# Designing a minibinder against a ParB/Sulfiredoxin domain-containing protein

The target is a ParB/Sulfiredoxin domain-containing protein from Candidatus Campbellbacteria.

Target sequence: MNNTYRPEFIKNSGLDFNWNKSKIWELKNIPIEDISVSEIEWQLDLLFWHDGDKKYCVSPRNVLIDIEKYPKHKDRIFTADTDFPIDLMRNLEGKLEILDGLHRLCRLVIEGRKEVKVRKISRDLIPMLID

Starting binder: SPEERERAVLEAYEALLPIIREEAERSGRSYQEVFQEVRDPLMLVLARALLEIYEERYAASKGGPRPKTRN

Predicted starting complex, target first:
Amino acid sequence: MNNTYRPEFIKNSGLDFNWNKSKIWELKNIPIEDISVSEIEWQLDLLFWHDGDKKYCVSPRNVLIDIEKYPKHKDRIFTADTDFPIDLMRNLEGKLEILDGLHRLCRLVIEGRKEVKVRKISRDLIPMLID
Amino acid sequence: SPEERERAVLEAYEALLPIIREEAERSGRSYQEVFQEVRDPLMLVLARALLEIYEERYAASKGGPRPKTRN
């Protein structure tokens, strides 16, 4: 998520920097692994998403249980290519946070998938992911 | 038809909300408590049905599967 402002509750529960998803997509030679969706599913309950001009007021779970209310998110979920692994990084507490792929995760949840392909991106690479 | 199935799914969606409200009133629980007890499995089943219909409509109208993006 390329975001110049993040609320304090997201900083406290997530990564402590802003990143550029295009630079994440350009990363090479990072192994793809399978993990349980349950390891990262907790993030569906965080208010990462927006409703029009109102920022950080919608969780991915809100979208999943009321999909017709959020047509832009619905379209992104329904067209998501889950062949691309979800990009993760451990936060300062050691938990795996999603850098990119939240709509892909939503699609996997709708499909009832229990396993997900991921890339675990080392924090050493942070200088390569920022503007 | 995919159109008839979509209508049925959306009608089921609309019908669930008042039933949840009535049960909350009957049981003395909040709407949110009742909604959370039933919501995830039922709403995900409805969302999955909508996804399947969405894919079917595209394939039928365009002659192939929908292009996907790295969302």

All structures and binding outcomes here are computed, and none has been measured.

## Helix contacts and the tail

The first mutant, leucine 44 to glutamine plus proline 67 to glutamine, is predicted to compromise affinity. Binder Leu44 packs against target Leu64 and Val109, while tail residue Pro67 only grazes target Thr79. The mutant has no reliable pose. A polar amide may suit that greasy patch poorly, but neither substitution is isolated.

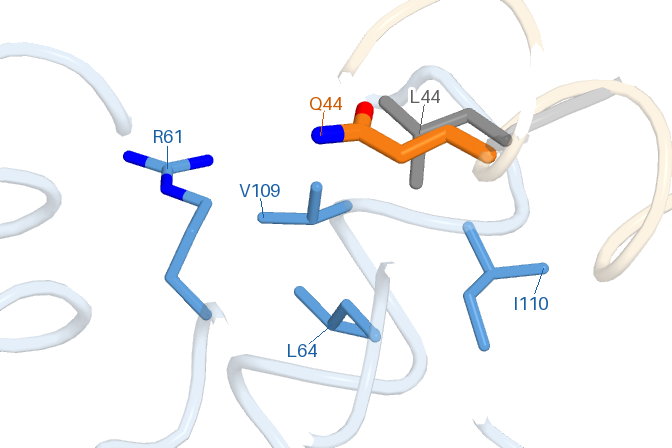
Leucine 44 to glutamine near target Leu64 and Val109, with the old side chain gray, the new one orange and target residues blue. Dashes in these pictures mark polar contacts in a single prediction; the text goes by what most predictions agree on, which may be fewer bonds.

In silico, arginine 48 to isoleucine with tyrosine 54 to phenylalanine should lower affinity sharply. Arg48 lies against target Ile110 and Glu111, hydrogen-bonding to the latter's backbone, while Tyr54 bonds to target Asp75 and packs on Phe78. Neither replacement side chain can hydrogen-bond, though without a dependable pose the cause stays open.

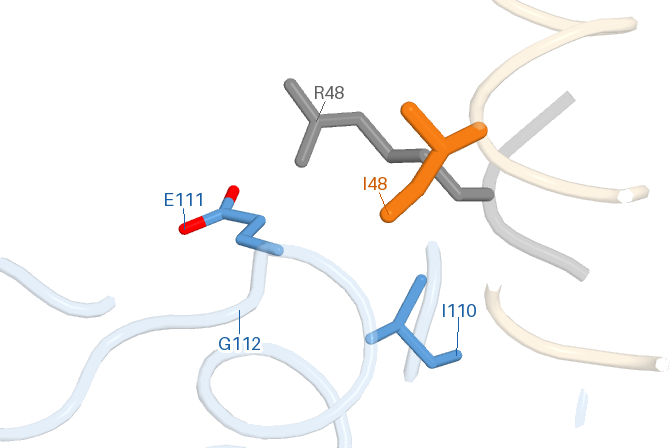
Arginine 48 to isoleucine, overlaid on the incumbent's pose, near target Ile110 and Glu111.

Combining tyrosine 13 to phenylalanine, leucine 51 to phenylalanine, arginine 66 to glutamate and arginine 70 to proline is expected to weaken the complex greatly. In the incumbent, Tyr13 bonds to the backbone of target Ile65 and Ile67, and Leu51 packs on target Phe78, Arg107 and Ile110. Arg66 touches target Thr79, and Arg70 rests on target Trp25 and Phe84. Any of these sites could be responsible, and the mutant's placement is uncertain.

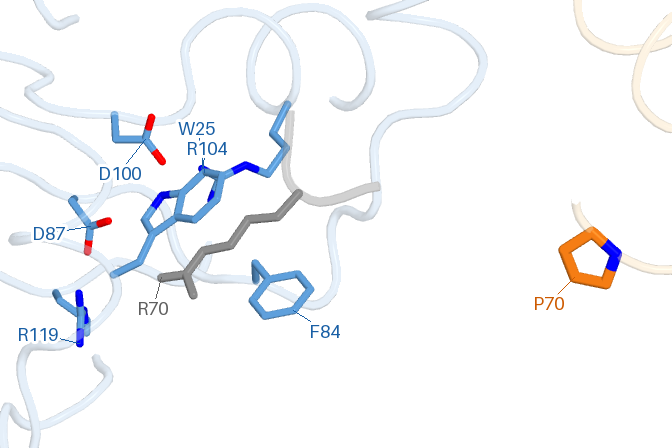
Arginine 70 to proline, overlaid on the incumbent's pose, near target Trp25, Phe84 and Asp87.

The aspartate 40 to glutamate mutant's affinity is estimated to be close to the incumbent's. Asp40 hardly reaches target Arg61 and Ile65, whereas the longer glutamate packs on both and forms a salt bridge with Arg61. Binder Tyr54 loses its bond to target Asp75, perhaps offsetting the gain. Asp40 stays.

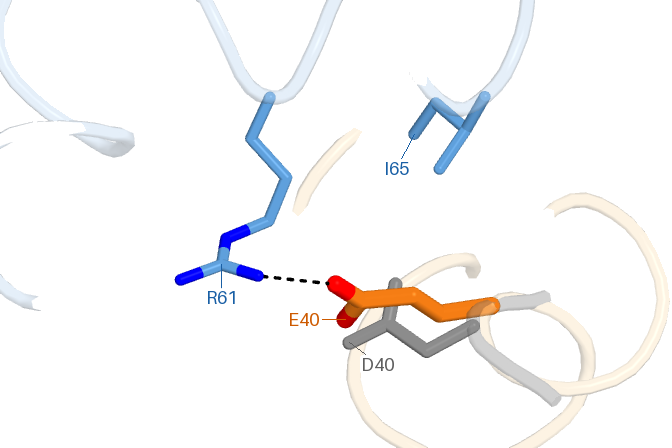
Aspartate 40 to glutamate near target Arg61 and Ile65.

With arginine 48 to asparagine and arginine 66 to asparagine applied, predicted binding is greatly reduced. No trustworthy pose emerges. Asparagine may be too short to replace Arg48 against target Ile110 and Glu111, or Arg66 against target Thr79. Isoleucine at 48 also lacks that reach, but both mutants carry other changes.

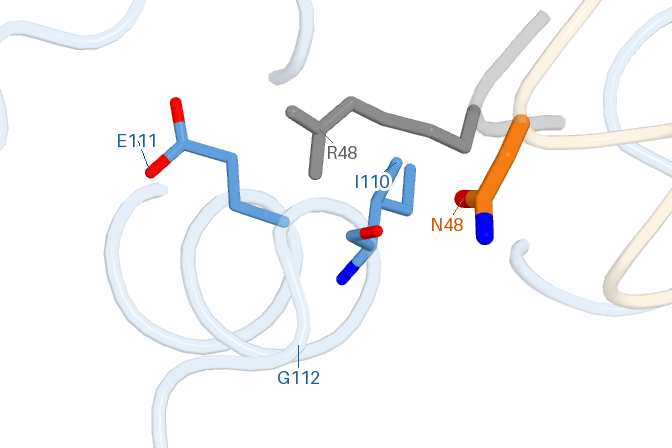
Arginine 48 to asparagine, overlaid on the incumbent's pose, near target Ile110 and Glu111.

## Around target Phe78 and the tail

The leucine 50 to alanine substitution spares predicted affinity. Leu50 packs on target Glu68 and Phe78, and alanine keeps only Phe78. Binder Arg66 gains a salt bridge to target Asp75, while binder Leu10, Phe35 and Lys68 lose some packing. Leucine's bulk seems dispensable, but the incumbent stands.

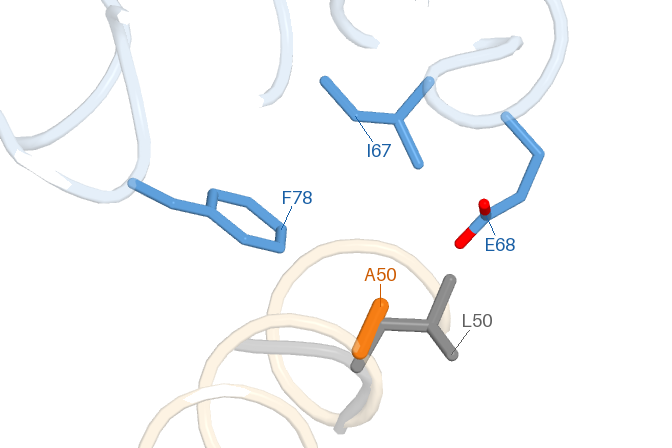
Leucine 50 to alanine near target Glu68 and Phe78.

In silico, leucine 50 to valine with arginine 70 to tyrosine should lower affinity. The model cannot place this mutant with confidence. Since position 50 tolerates alanine, suspicion falls on replacing Arg70, whose flexible chain lies on target Trp25 and Phe84, with a rigid ring. Valine's poor fit in helices could also matter.

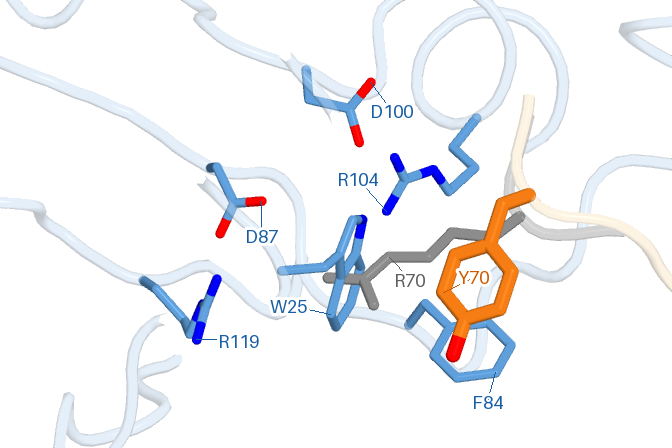
Arginine 70 to tyrosine near target Trp25, Phe84 and Asp87.

Together, alanine 47 to serine, leucine 51 to isoleucine, tyrosine 54 to histidine and asparagine 71 to aspartate are expected to weaken the complex. The original helix residues cover target Ile110 and Phe78, while Asn71 hydrogen-bonds to target Thr79 and the Arg76 backbone. Serine adds polarity at a hydrophobic contact, and aspartate lacks asparagine's hydrogen-bond donor. Both are plausible costs, but no clear pose is available to check them.

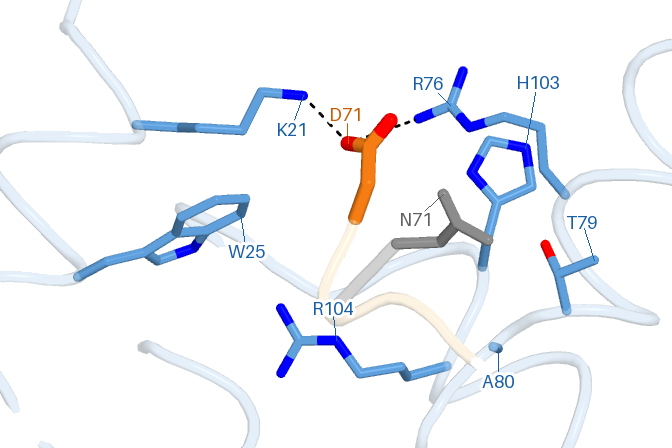
Asparagine 71 to aspartate near target Arg76, Thr79 and Ala80.

## Around target Ile65 and the tail

For arginine 29 to leucine, glutamine 36 to alanine, valine 38 to glycine and methionine 43 to alanine, affinity is estimated to be far below the incumbent's. Only Met43 has a steady target contact, with Ile65, and the mutant's pose is unresolved. Glycine may destabilize the binder's second helix, so the lost methionine need not be the cause.

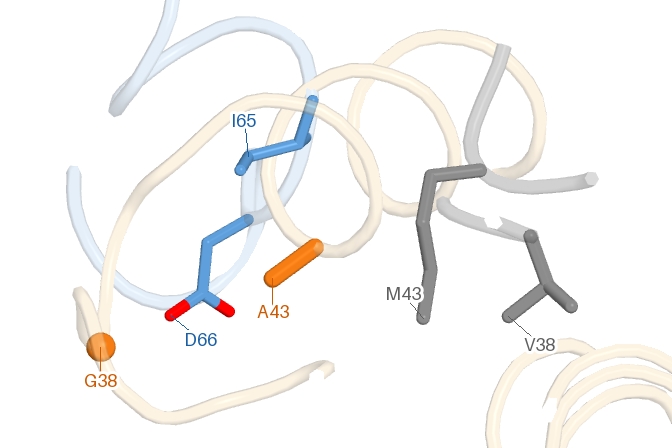
Methionine 43 to alanine and valine 38 to glycine, overlaid on the incumbent's pose, near target Ile65 and Asp66.

With proline 67 to threonine applied, modelled binding is reduced. Pro67 only brushes target Thr79, and the mutant lacks a convincing pose, so contacts explain little. Proline's ring may hold the tail in a useful shape.

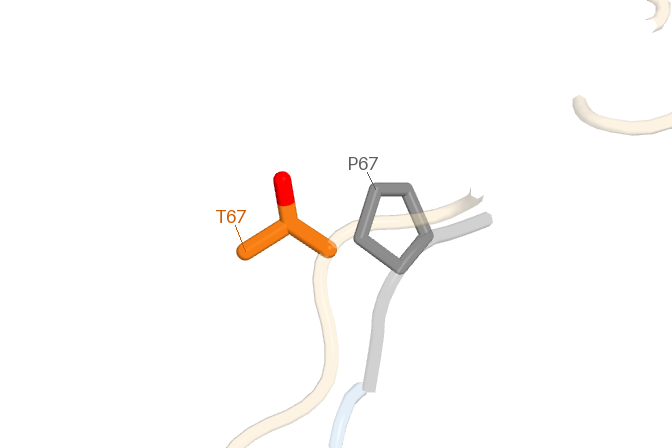
Proline 67 to threonine, with no target residue close enough to draw.

The leucine 46 to lysine substitution boosts predicted affinity. Leu46 makes no steady target contact, but lysine forms a salt bridge with target Glu68 and a hydrogen bond to the Ile65 backbone. Nearby packing shifts, with binder Met43 reaching target Leu64 and binder Leu50 leaving Glu68. A long, positive side chain appears to suit this acidic edge, and the mutant becomes the incumbent.

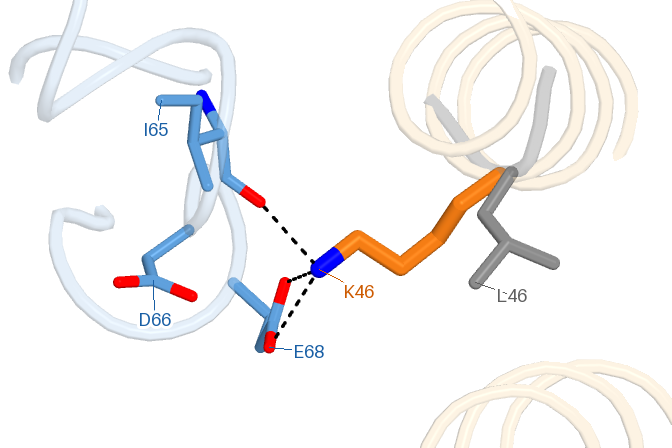
Leucine 46 to lysine near target Ile65, Asp66 and Glu68.

In silico, methionine 43 to valine should lower affinity. Met43 now touches target Leu64 and Ile65, whereas valine keeps only Ile65, and binder Arg39 loses its packing on target Arg61. The lost contact could matter, as could a side chain that branches close to the helix backbone.

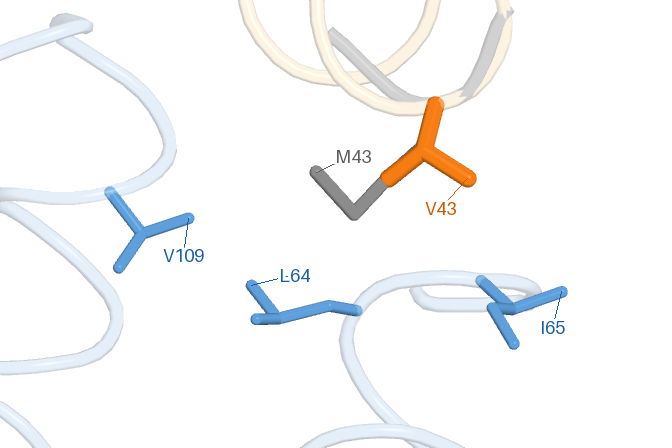
Methionine 43 to valine near target Leu64, Ile65 and Val109.

Proline 67 to asparagine is expected to weaken the complex greatly. Asparagine packs more closely on target Thr79, and binder Asn71 gains a hydrogen bond to target Arg76, although binder Arg39 and Met43 lose contacts. These shifts hardly explain so large a drop. As with threonine, losing proline's rigidity is a reasonable guess.

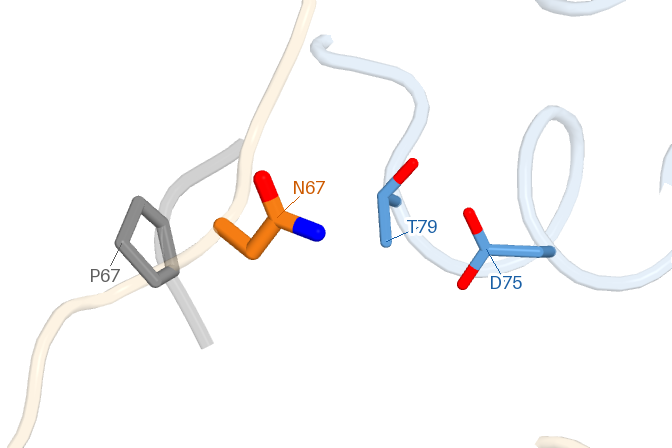
Proline 67 to asparagine near target Asp75 and Thr79.

The mutant pairing glutamate 11 to alanine with methionine 43 to alanine has an estimated affinity above the incumbent's, and replaces it. Position 11 makes no steady target contact either way. Like valine, Ala43 keeps only target Ile65, so losing Leu64 cannot alone explain valine's result. Binder Asp40, Leu44 and Lys46 gain packing on target Ile65, Leu64 and Glu68, respectively. Small, helix-friendly alanine may let the helix settle closer, though the substitutions share the credit.

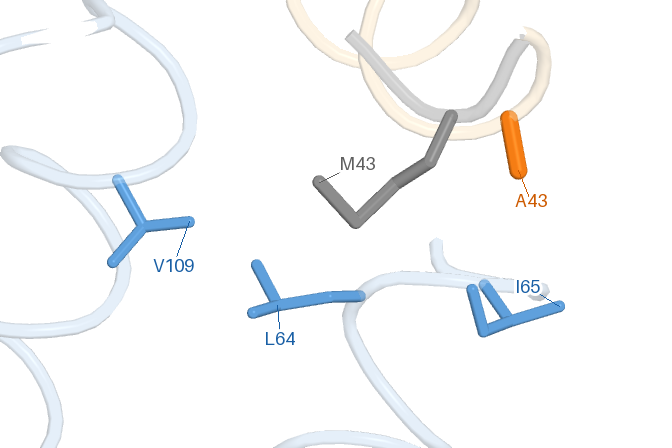
Methionine 43 to alanine near target Leu64, Ile65 and Val109.

## Target Phe78, Glu68 and Trp25

With leucine 16 to arginine, arginine 29 to glycine, aspartate 40 to asparagine and tyrosine 54 to aspartate applied, predicted binding is enhanced, and all are carried forward. Positions 16 and 29 have no steady target contact, and Asn40 keeps the packing on target Ile65. Asp54 still touches target Phe78 but loses the bond to Asp75, which therefore seems dispensable. The contacts do not explain the gain.

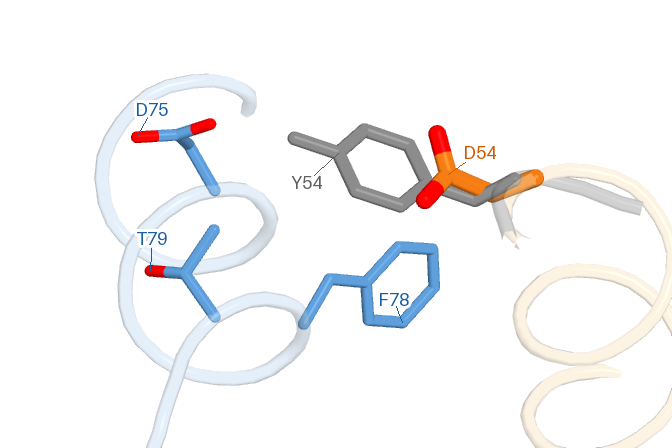
Tyrosine 54 to aspartate near target Asp75, Phe78 and Thr79.

Leucine 10 to tyrosine plus arginine 70 to glutamine compromises predicted affinity. Tyr10 keeps leucine's packing on target Glu68 and adds a hydrogen bond, while binder Lys46 loses its packing there. Gln70 still lies on target Trp25 and Phe84, but loses the salt bridge to target Asp87 that Arg70 makes in this incumbent, along with a backbone bond to target Arg104. That loss may outweigh relief from nearby positive charges, though neither substitution is tested alone.

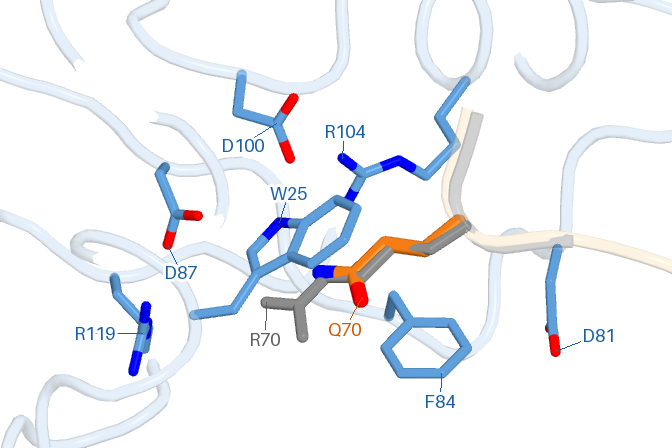
Arginine 70 to glutamine near target Trp25, Phe84, Asp87 and Arg104.

## What the target wants

The best design carries Ala11, Arg16, Gly29, Asn40, Ala43, Lys46 and Asp54. It has a confidently modelled interface and is predicted to bind far better than the start.

Final binder: SPEERERAVLAAYEARLPIIREEAERSGGSYQEVFQEVRNPLALVKARALLEIDEERYAASKGGPRPKTRN

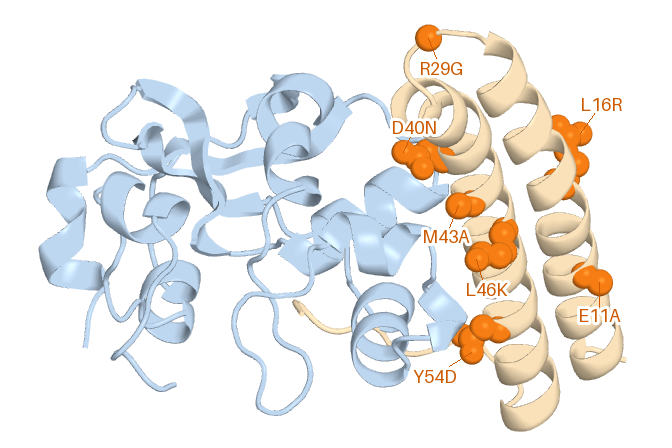
The final complex, with the target pale blue, the binder pale orange and substituted side chains as orange spheres.

The predictions favor a helix presenting nonpolar Ala43, Leu44, Ala47 and Leu51 to the target's Leu64, Ile65, Phe78, Val109 and Ile110. Long, charged binder residues flank it: Lys46 pairs with target Glu68, the clearest single gain, Arg48 reaches the target's Glu111 backbone, and Glu55 pairs with target Arg107. Positions 40, 50 and 54 are more forgiving.

In the tail, they favor proline at 67, the Thr69 backbone paired with target Thr79 and Asp81, arginine at 70 across target Trp25, Phe84 and Asp87, and an amide at 71. They argue against replacing Pro67 or putting valine at 43 and, less firmly because those substitutions come in groups, against a polar residue at 44 or giving up Arg48 or Arg70.